Substitutions in a nanobody modelled against a MarR family regulator

A glutamine stands out on the target, a DNA-binding MarR family transcriptional regulator from Paraburkholderia. It offers a polar side chain beside a leucine-rich helical patch, which is bordered elsewhere by a loop with neighbouring aspartates. The binder is a nanobody, numbered sequentially rather than by an antibody scheme. Nothing here has been made or assayed, so all structures and outcomes are computed.

Target sequence: MHQIAVRTDQLADAKTLGQTYLLALRGMKNLGKRLEDAFRPTGLSVLQFCIMTMLLDDSAPTVKDIATACQLEMSRVSDQVSLLARGRLIATSAPPEDRRIRRVALTEIGLNSVLQALVSWQALDVELANIFSEGAFCELAAQSSPASVRRYAGNSDRSHA

Starting nanobody: QVQLQESGGGLVQAGGSLRLSCAASGSLSRFYFMGWYRQAPGKQREFVAISYRSSTLDAGSVKGRFTISRDNAKNTVYLQMNSLEPEDTAVYYCNVYQNGRNYWGQGTQVTVSA

The two are predicted to dock like this:
């Protein structure tokens, strides 16, 4: 078996790509830390915040509705709903005719926590919002579509709407 | 697309009052956040008050002197500012938050003279 011959210009290109990748990873780590710091006073995880923002429109979604919207396993969403209910940030209810249905709604304490988290989020540097498409902060805060891992090759300009 | 039109700023002496208003138009969701932020010269923009449906939250710095209110029929939010102090001098910005996105007004100047 022969080693692949690598020309000097190919090594320089590979080094540049590696450096760019490491800078991107550092940037994402720093953003993650800023998000965690912003949410720390509320005690909410990013996922919990995203679930709770789905409750803002008063639709009283089911655990299944939330799992579908977030593209997560129902057990993972159910665990978070249980944690939020134990913290009295949300309440669950079932209609009398079908107790298997569990609808989820914010409590007043939960709405206050979402308001505080949103204010903390909006205090983040406006320049970070300009670096990412305007949907990037929405997806991080709400986690509405946890798609499978994808390269950002075909969707670079999702800033919008 | 959301458009915001602010009004009501101006010059007032300490102890005085002003009422700011902001009308939102465009593609508004059924429910959306409206609020007020302010920015003094050389400082970062800071939270003043926010409204969502019947719920509100105030910054501690305004100590119940400011009252946010909302007319849903007009998509308009108000900030009643009483007992104004020179430290309230700032550009006041209207904000709408919906669908993960912030929309900002152009700002209205409030100046409180001693």
């Amino acid at each position: 078996m022969h080693q692949i011959a690598v020309r000097t210009d190919q090594l320089a290109d590979a080094k540049t790509l590696g450096q760019t990748y490491l800078l991107a990873l550092r940037g994402m780590k720093n953003l993650g830390k800023r998000l965690e710091d912003a949410f720390r006073p509320t005690g909410l995880s990013v996922l919990q915040f995203c679930i709770m923002t789905m409750l803002l429109d008063d639709s009283a979604p089911t655990v299944k509705d939330i799992a579908t919207a977030c593209q997560l396993e129902m057990s993972r969403v159910s665990d978070q709903v249980s944690l939020l209910a134990r913290g009295r940030l949300i309440a669950t209810s079932a209609p009398p005719e079908d107790r298997r249905i569990r609808r989820v709604a914010l409590t007043e304490i939960g709405l206050n926590s979402v308001l505080q988290a949103l204010v903390s989020w909006q205090a983040l540097d406006v320049e970070l919002a300009n670096i990412f498409s305007e949907g990037a902060f929405c997806e991080l805060a709400a986690q509405s579509s946890p798609a499978s891992v994808r390269r950002y090759a075909g969707n670079s300009d999702r800033s919008h709407a | 697309q959301v458009q915001l039109q602010e009004s009501g700023g101006g010059l007032v002496q300490a102890g005085g009052s002003l009422r700011l208003s902001c009308a939102a138009s465009g593609s508004l969701s059924r429910f959306y956040f409206m609020g007020w932020y302010r920015q003094a010269p050389g400082k970062q923009r800071e939270f003043v008050a926010i409204s969502y449906r019947s719920s509100t939250l105030d910054a501690g710095s305004v100590k119940g002197r400011f009252t946010i209110s909302r007319d849903n029929a007009k998509n308009t939010v108000y900030l009643q500012m009483n007992s104004l102090e020179p430290e309230d001098t700032a550009v006041y910005y209207c904000n709408v938050y919906q669908n993960g996105r912030n929309y900002w007004g152009q700002g209205t100047q409030v100046t409180v003279s001693a």

That glutamine, Gln122, initially hydrogen-bonds to the binder's Tyr37, Asn95 and Asn102. The binder's Phe33, Tyr52 and Tyr97 cover the target's Leu56, Leu111, Leu115 and Leu118, while its Phe31 and Arg53 meet the acidic loop, Asp57 and Asp58. Every substitution is in the binder, and each mutant is compared with the parent sequence, the best design up to that point.

Phe31→Leu + Arg53→Lys + Tyr97→Phe ranks about level with the parent sequence, which stays. In a shifted pose, Leu31 in CDR1 keeps the target's Asp57 but loses Asp58. Lys53 in CDR2 preserves the salt bridge to Asp58 and adds a hydrogen bond to the Leu56 backbone. Phe97 in CDR3 extends from Leu118 to Trp121 and Gln122, suggesting that the tyrosine hydroxyl is dispensable.

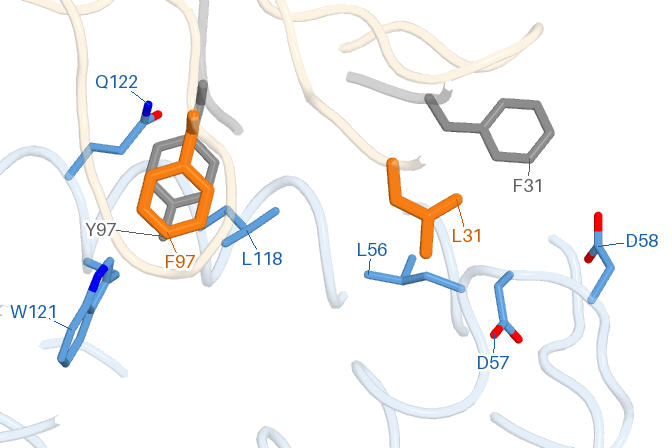
Tyr97→Phe and Phe31→Leu near the target's Asp57, Leu118 and Trp121, with old side chains gray, new ones orange and target residues blue. Dashes in these pictures mark polar contacts in a single prediction; a bond that most other predictions lack is treated as absent in the text.

Phe33→Leu + Arg101→Glu also leaves the ranking essentially unchanged and is not kept. The smaller CDR1 side chain holds the target's Leu115 and Leu118 but lets go of Leu56. The pose shifts and the binder's Tyr52 picks up Leu115, perhaps compensating. Position 101 in CDR3 makes no lasting contact with either charge.

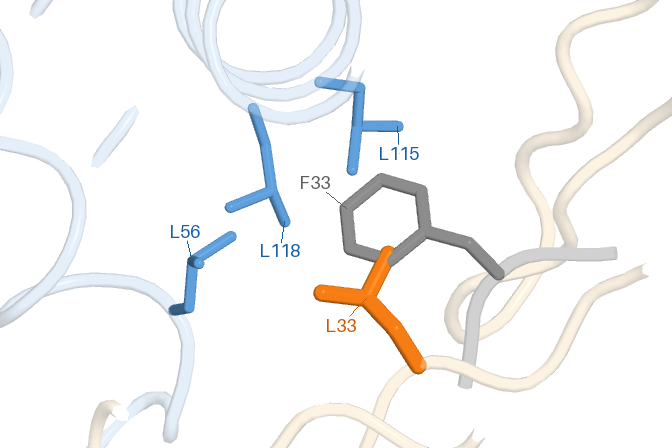
Phe33→Leu with the target's Leu56, Leu115 and Leu118.

Phe31→Leu + Asn102→Trp ranks better and becomes the parent sequence. Leu31 again lies against Asp57 alone. In CDR3, Trp102 trades the asparagine's hydrogen bond to Gln122 for packing on both that residue and Leu118. The binder's Tyr37 also loses its bond to Gln122, while Trp104 settles there and Arg53 bonds to the Leu56 backbone. Burying more surface under an indole is a plausible source of the gain, though the substitutions are not separated.

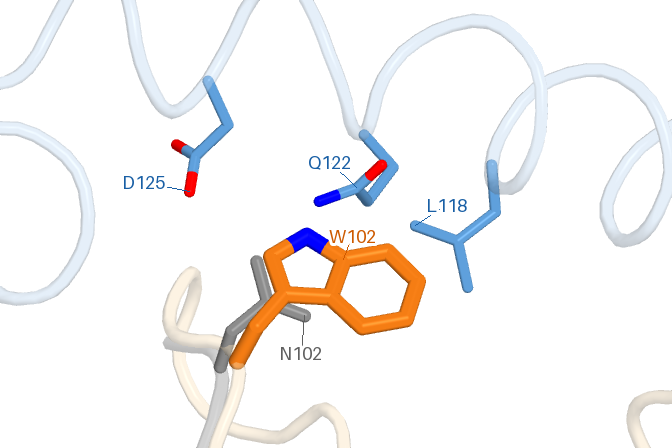
Asn102→Trp beside the target's Leu118, Gln122 and Asp125.

With Leu31→Gly + Ser55→Tyr + Trp102→Ser, the mutant ranks far worse. Gly31 has no side chain to lay on Asp57, and Ser102 exchanges the packing on Leu118 and Gln122 for a hydrogen bond to the target's Asp125. Tyr55 in CDR2 contacts Leu111, as serine did. The pose moves, and the binder's Ile50 and Trp104 lose their packing. The added hydrogen bond seems poor compensation.

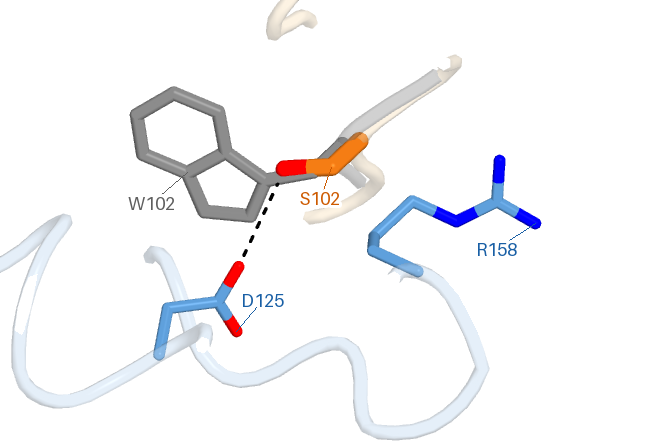
Trp102→Ser near the target's Asp125 and Arg158, with the old binder laid onto the new pose.

Arg53→Ile + Gly100→Asn ranks worse. Isoleucine can supply neither the salt bridge to Asp58 nor the hydrogen bond to the Leu56 backbone, and it finds no replacement. Asn100 in CDR3, where glycine had no stable contact, only grazes the target's Thr53 and Arg151. Losing the positive charge beside the acidic loop is the likelier cost.

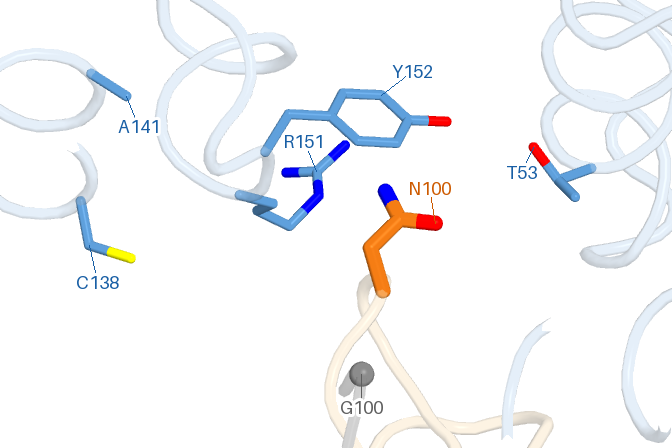
Gly100→Asn with target residues including Thr53 and Arg151.

Leu31→Glu + Leu57→Met likewise ranks worse. Glu31 loses the contact with the target's Asp57, as might be expected of a carboxylate near two aspartates. The binder's Met57 in CDR2 keeps Leu115 and Gln116 and also reaches Val119, but the pair still falls short.

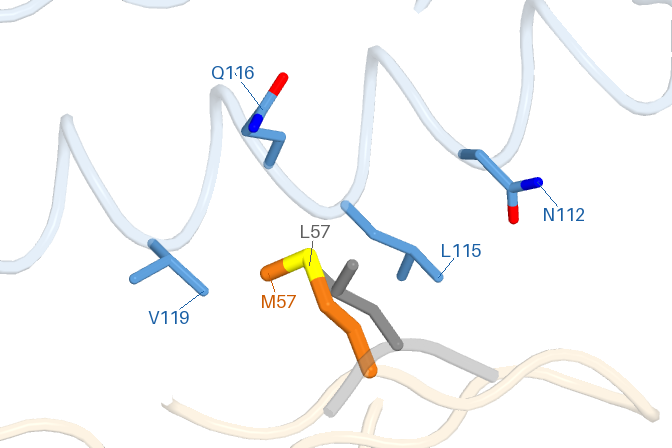
Leu57→Met against the target's Leu115, Gln116 and Val119.

For Phe33→Tyr + Ser55→Leu, the result is a worse ranking. Tyr33 retains only Leu115 from the phenylalanine's leucine contacts, and the binder's Leu55 moves from Leu111 to Glu108, an awkward partner for a hydrocarbon. The shifted pose brings new hydrogen bonds to the target backbone but breaks the packing of Leu31 on Asp57. The extra hydroxyl may fit badly among the leucines.

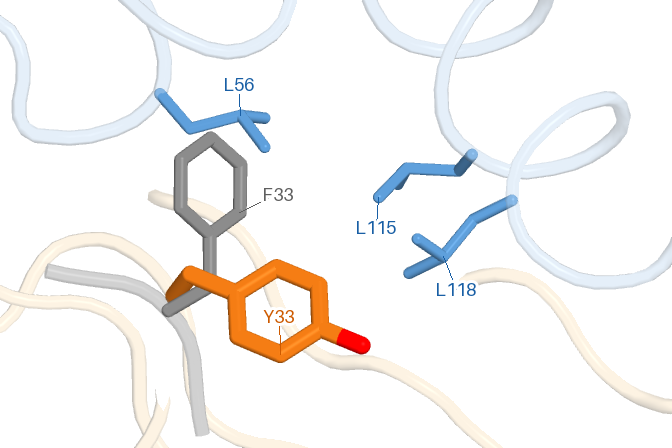
Phe33→Tyr near the target's Leu56, Leu115 and Leu118, with the old binder laid onto the new pose.

Thr56→Ile + Leu57→Ile ranks far worse. Position 56 in CDR2 hardly meets the target before or after, and Ile57 keeps Leu115 and Gln116 while adding Asn112. These local contacts do not explain the drop. The pose shifts, however, taking the binder's Ile50 off Leu115 and Tyr97 off Trp121, so the new side chains may disturb how the nanobody sits.

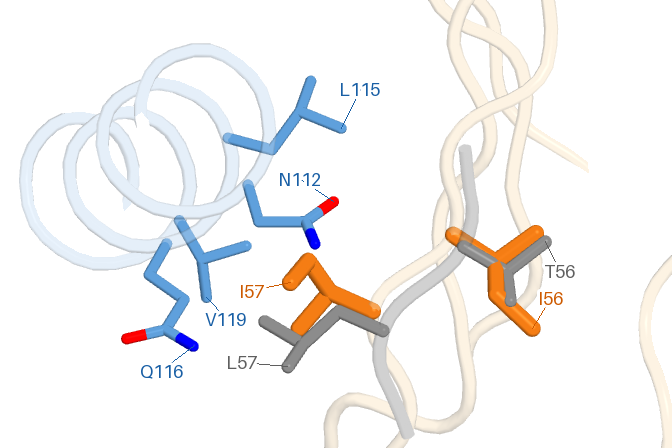
Leu57→Ile and Thr56→Ile beside the target's Asn112, Leu115 and Gln116.

Phe33→Ile + Ser55→Lys ranks better and is carried forward as the parent sequence. Ile33 gives up Leu56 and Leu118, keeping Leu115, which the binder's Tyr52 now also contacts. Lys55 keeps serine's contact with Leu111 and adds a salt bridge to Glu108 and a hydrogen bond to Asn112. A long aliphatic chain with a charged tip suits this boundary between nonpolar and polar surface, although the gain belongs to the pair.

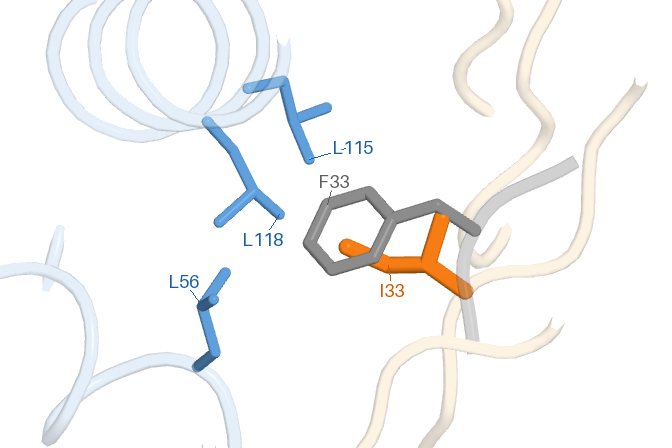
Phe33→Ile among the target's Leu56, Leu115 and Leu118.

Leu31→Asn + Tyr97→Asp + Trp102→Tyr ranks far worse. Leu31 had rested on the acidic loop, Tyr97 on Leu118, and Trp102 on Leu118 and Gln122, whereas their replacements merely brush the target. The pose shifts and the binder's Trp104 leaves Gln122. A carboxylate facing Leu118 is probably costly, but any of these substitutions could contribute.

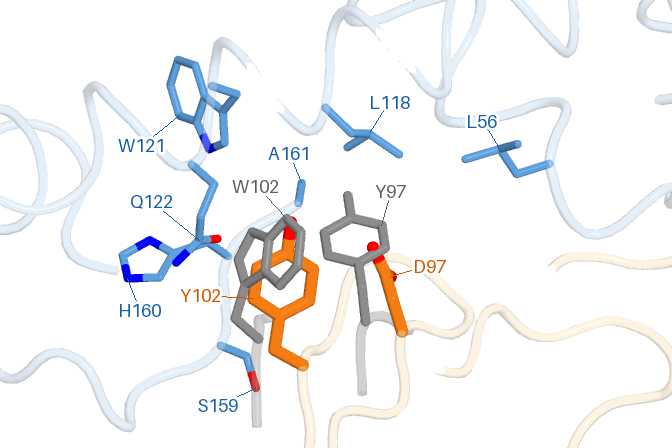
Trp102→Tyr and Tyr97→Asp near the target's Leu118, Trp121 and Gln122.

Tyr52→Ser + Tyr97→Asn ranks far worse too. No reliable binding arrangement is predicted, so the new contacts cannot be read. Tyr52 in CDR2 had covered Leu56, Leu111 and Leu115 and bonded to the Leu56 backbone, while Tyr97 covered Leu118. Small polar side chains presumably leave too little to hold the leucine patch.

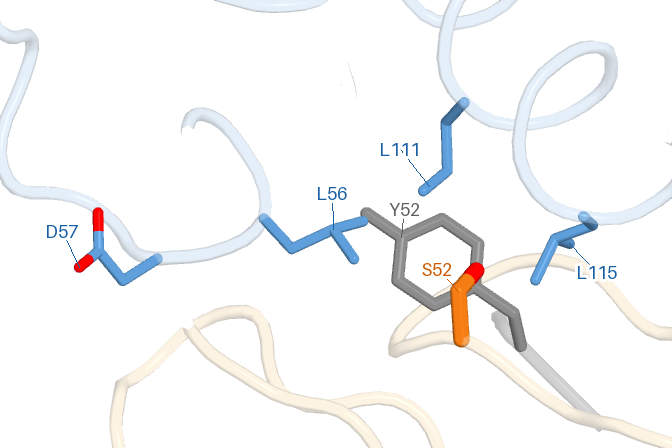
Tyr52→Ser with the target's Leu56, Leu111 and Leu115.

Ile33→Val + Lys55→Thr makes no real difference to the ranking, and the parent sequence stands. Val33 only skims Leu115 and Leu118. Thr55 gives up Glu108, Leu111 and Asn112 for Leu115, which the binder's Leu57 also regains. The Glu108 salt bridge therefore appears replaceable, possibly by this packing.

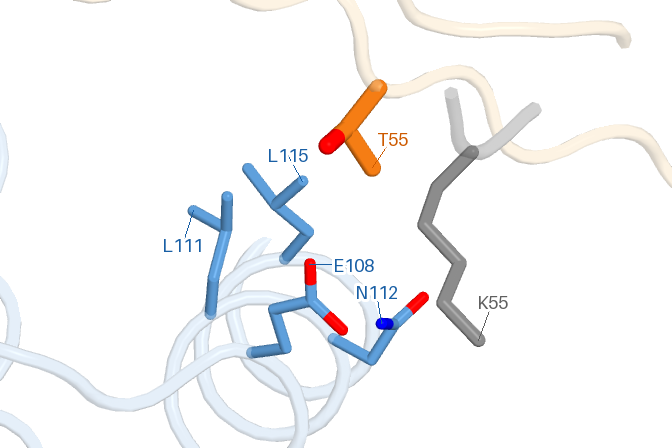
Lys55→Thr near the target's Glu108, Leu111, Asn112 and Leu115.

Tyr52→Phe + Arg53→Lys + Asn95→Thr ranks better and takes over as the parent sequence. Phe52 covers the same leucines as tyrosine without the backbone hydrogen bond, and Lys53 maintains the salt bridge to Asp58. Position 95 in CDR3 has no persistent contact in either parent or mutant. The contacts do not account for the improvement, though they suggest that the ring at 52 matters more than its hydroxyl.

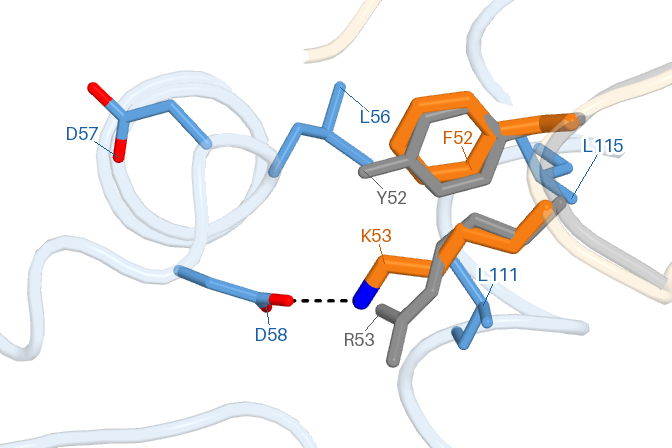
Tyr52→Phe and Arg53→Lys beside the target's Leu56, Asp58, Leu111 and Leu115.

Tyr97→Leu + Asn99→Met ranks worse. Leu97 still meets Leu118, and position 99 in CDR3 remains without a stable partner. The binder's Trp102, however, loses Leu118, hinting that a ring at 97 helps support the neighbouring packing.

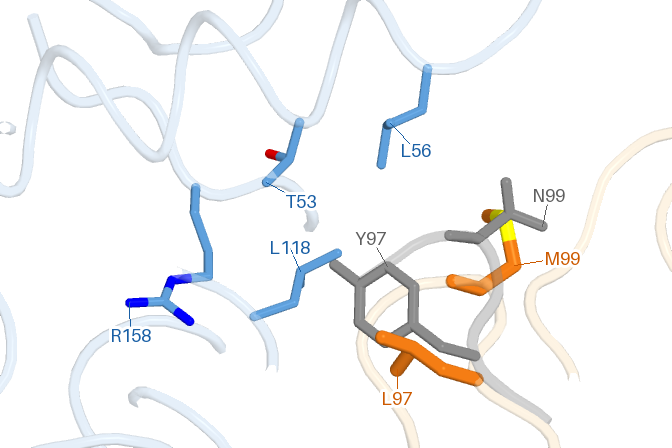
Tyr97→Leu and Asn99→Met with the target's Thr53, Leu56 and Leu118.

Finally, Lys55→His + Trp102→Asn ranks worse. His55 keeps Leu111 but swaps the Glu108 salt bridge for a hydrogen bond. Asn102 leaves Leu118, lies against Trp121 and bonds to Gln122 and Asp125, while the binder's Tyr37 recovers its bond to Gln122. Again, added hydrogen bonds seem not to make up for the indole.

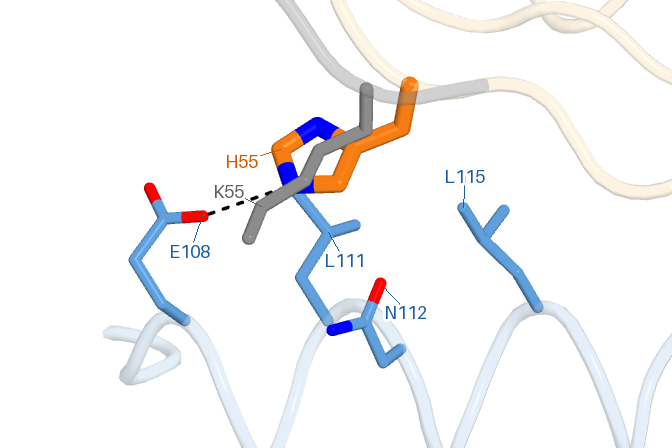
Lys55→His near the target's Glu108, Leu111 and Asn112.

The best design overall carries Phe31→Leu + Phe33→Ile + Tyr52→Phe + Arg53→Lys + Ser55→Lys + Asn95→Thr + Asn102→Trp. It ranks far better than the start, and its interface is predicted with confidence.

Final nanobody: QVQLQESGGGLVQAGGSLRLSCAASGSLSRLYIMGWYRQAPGKQREFVAISFKSKTLDAGSVKGRFTISRDNAKNTVYLQMNSLEPEDTAVYYCTVYQNGRWYWGQGTQVTVSA

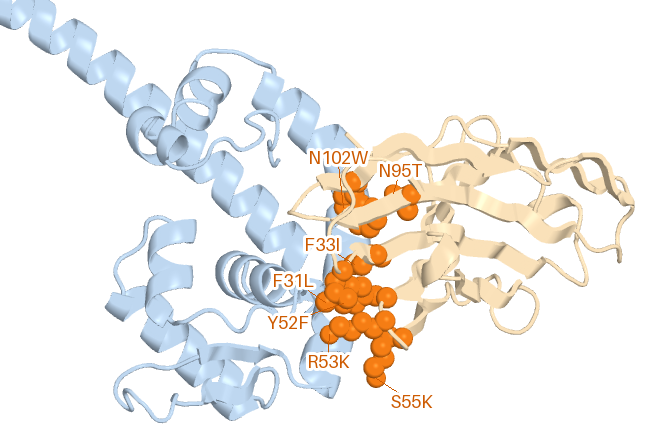
The final complex, with the target pale blue, the binder pale orange and side chains that differ from the start as orange spheres.

For this target, the predictions favor nonpolar cover over the leucine patch, with positive charge at its acidic edges. Because substitutions always come in groups, each preference is an inference. The binder's Phe52 spans Leu56, Leu111 and Leu115, an aromatic ring at 97 meets Leu118, and Trp102 covers Leu118 and Gln122. Ile33 and Ile50 on Leu115, Leu57 on Gln116, Phe47 on Val119, and Tyr37 and Trp104 on Gln122 complete this surface. At the edges, the models prefer leucine or phenylalanine at 31 against the aspartate loop, lysine or arginine at 53 for Asp58, and lysine at 55 for Glu108, though threonine ranks similarly alongside Val33.

The predictions disfavor small polar residues at 52, 97 and 102, even where they add hydrogen bonds. Also associated with worse rankings are glycine or polar residues at 31, tyrosine at 33, loss of the charge at 53, tyrosine, leucine or histidine at 55, and paired isoleucines at 56 and 57.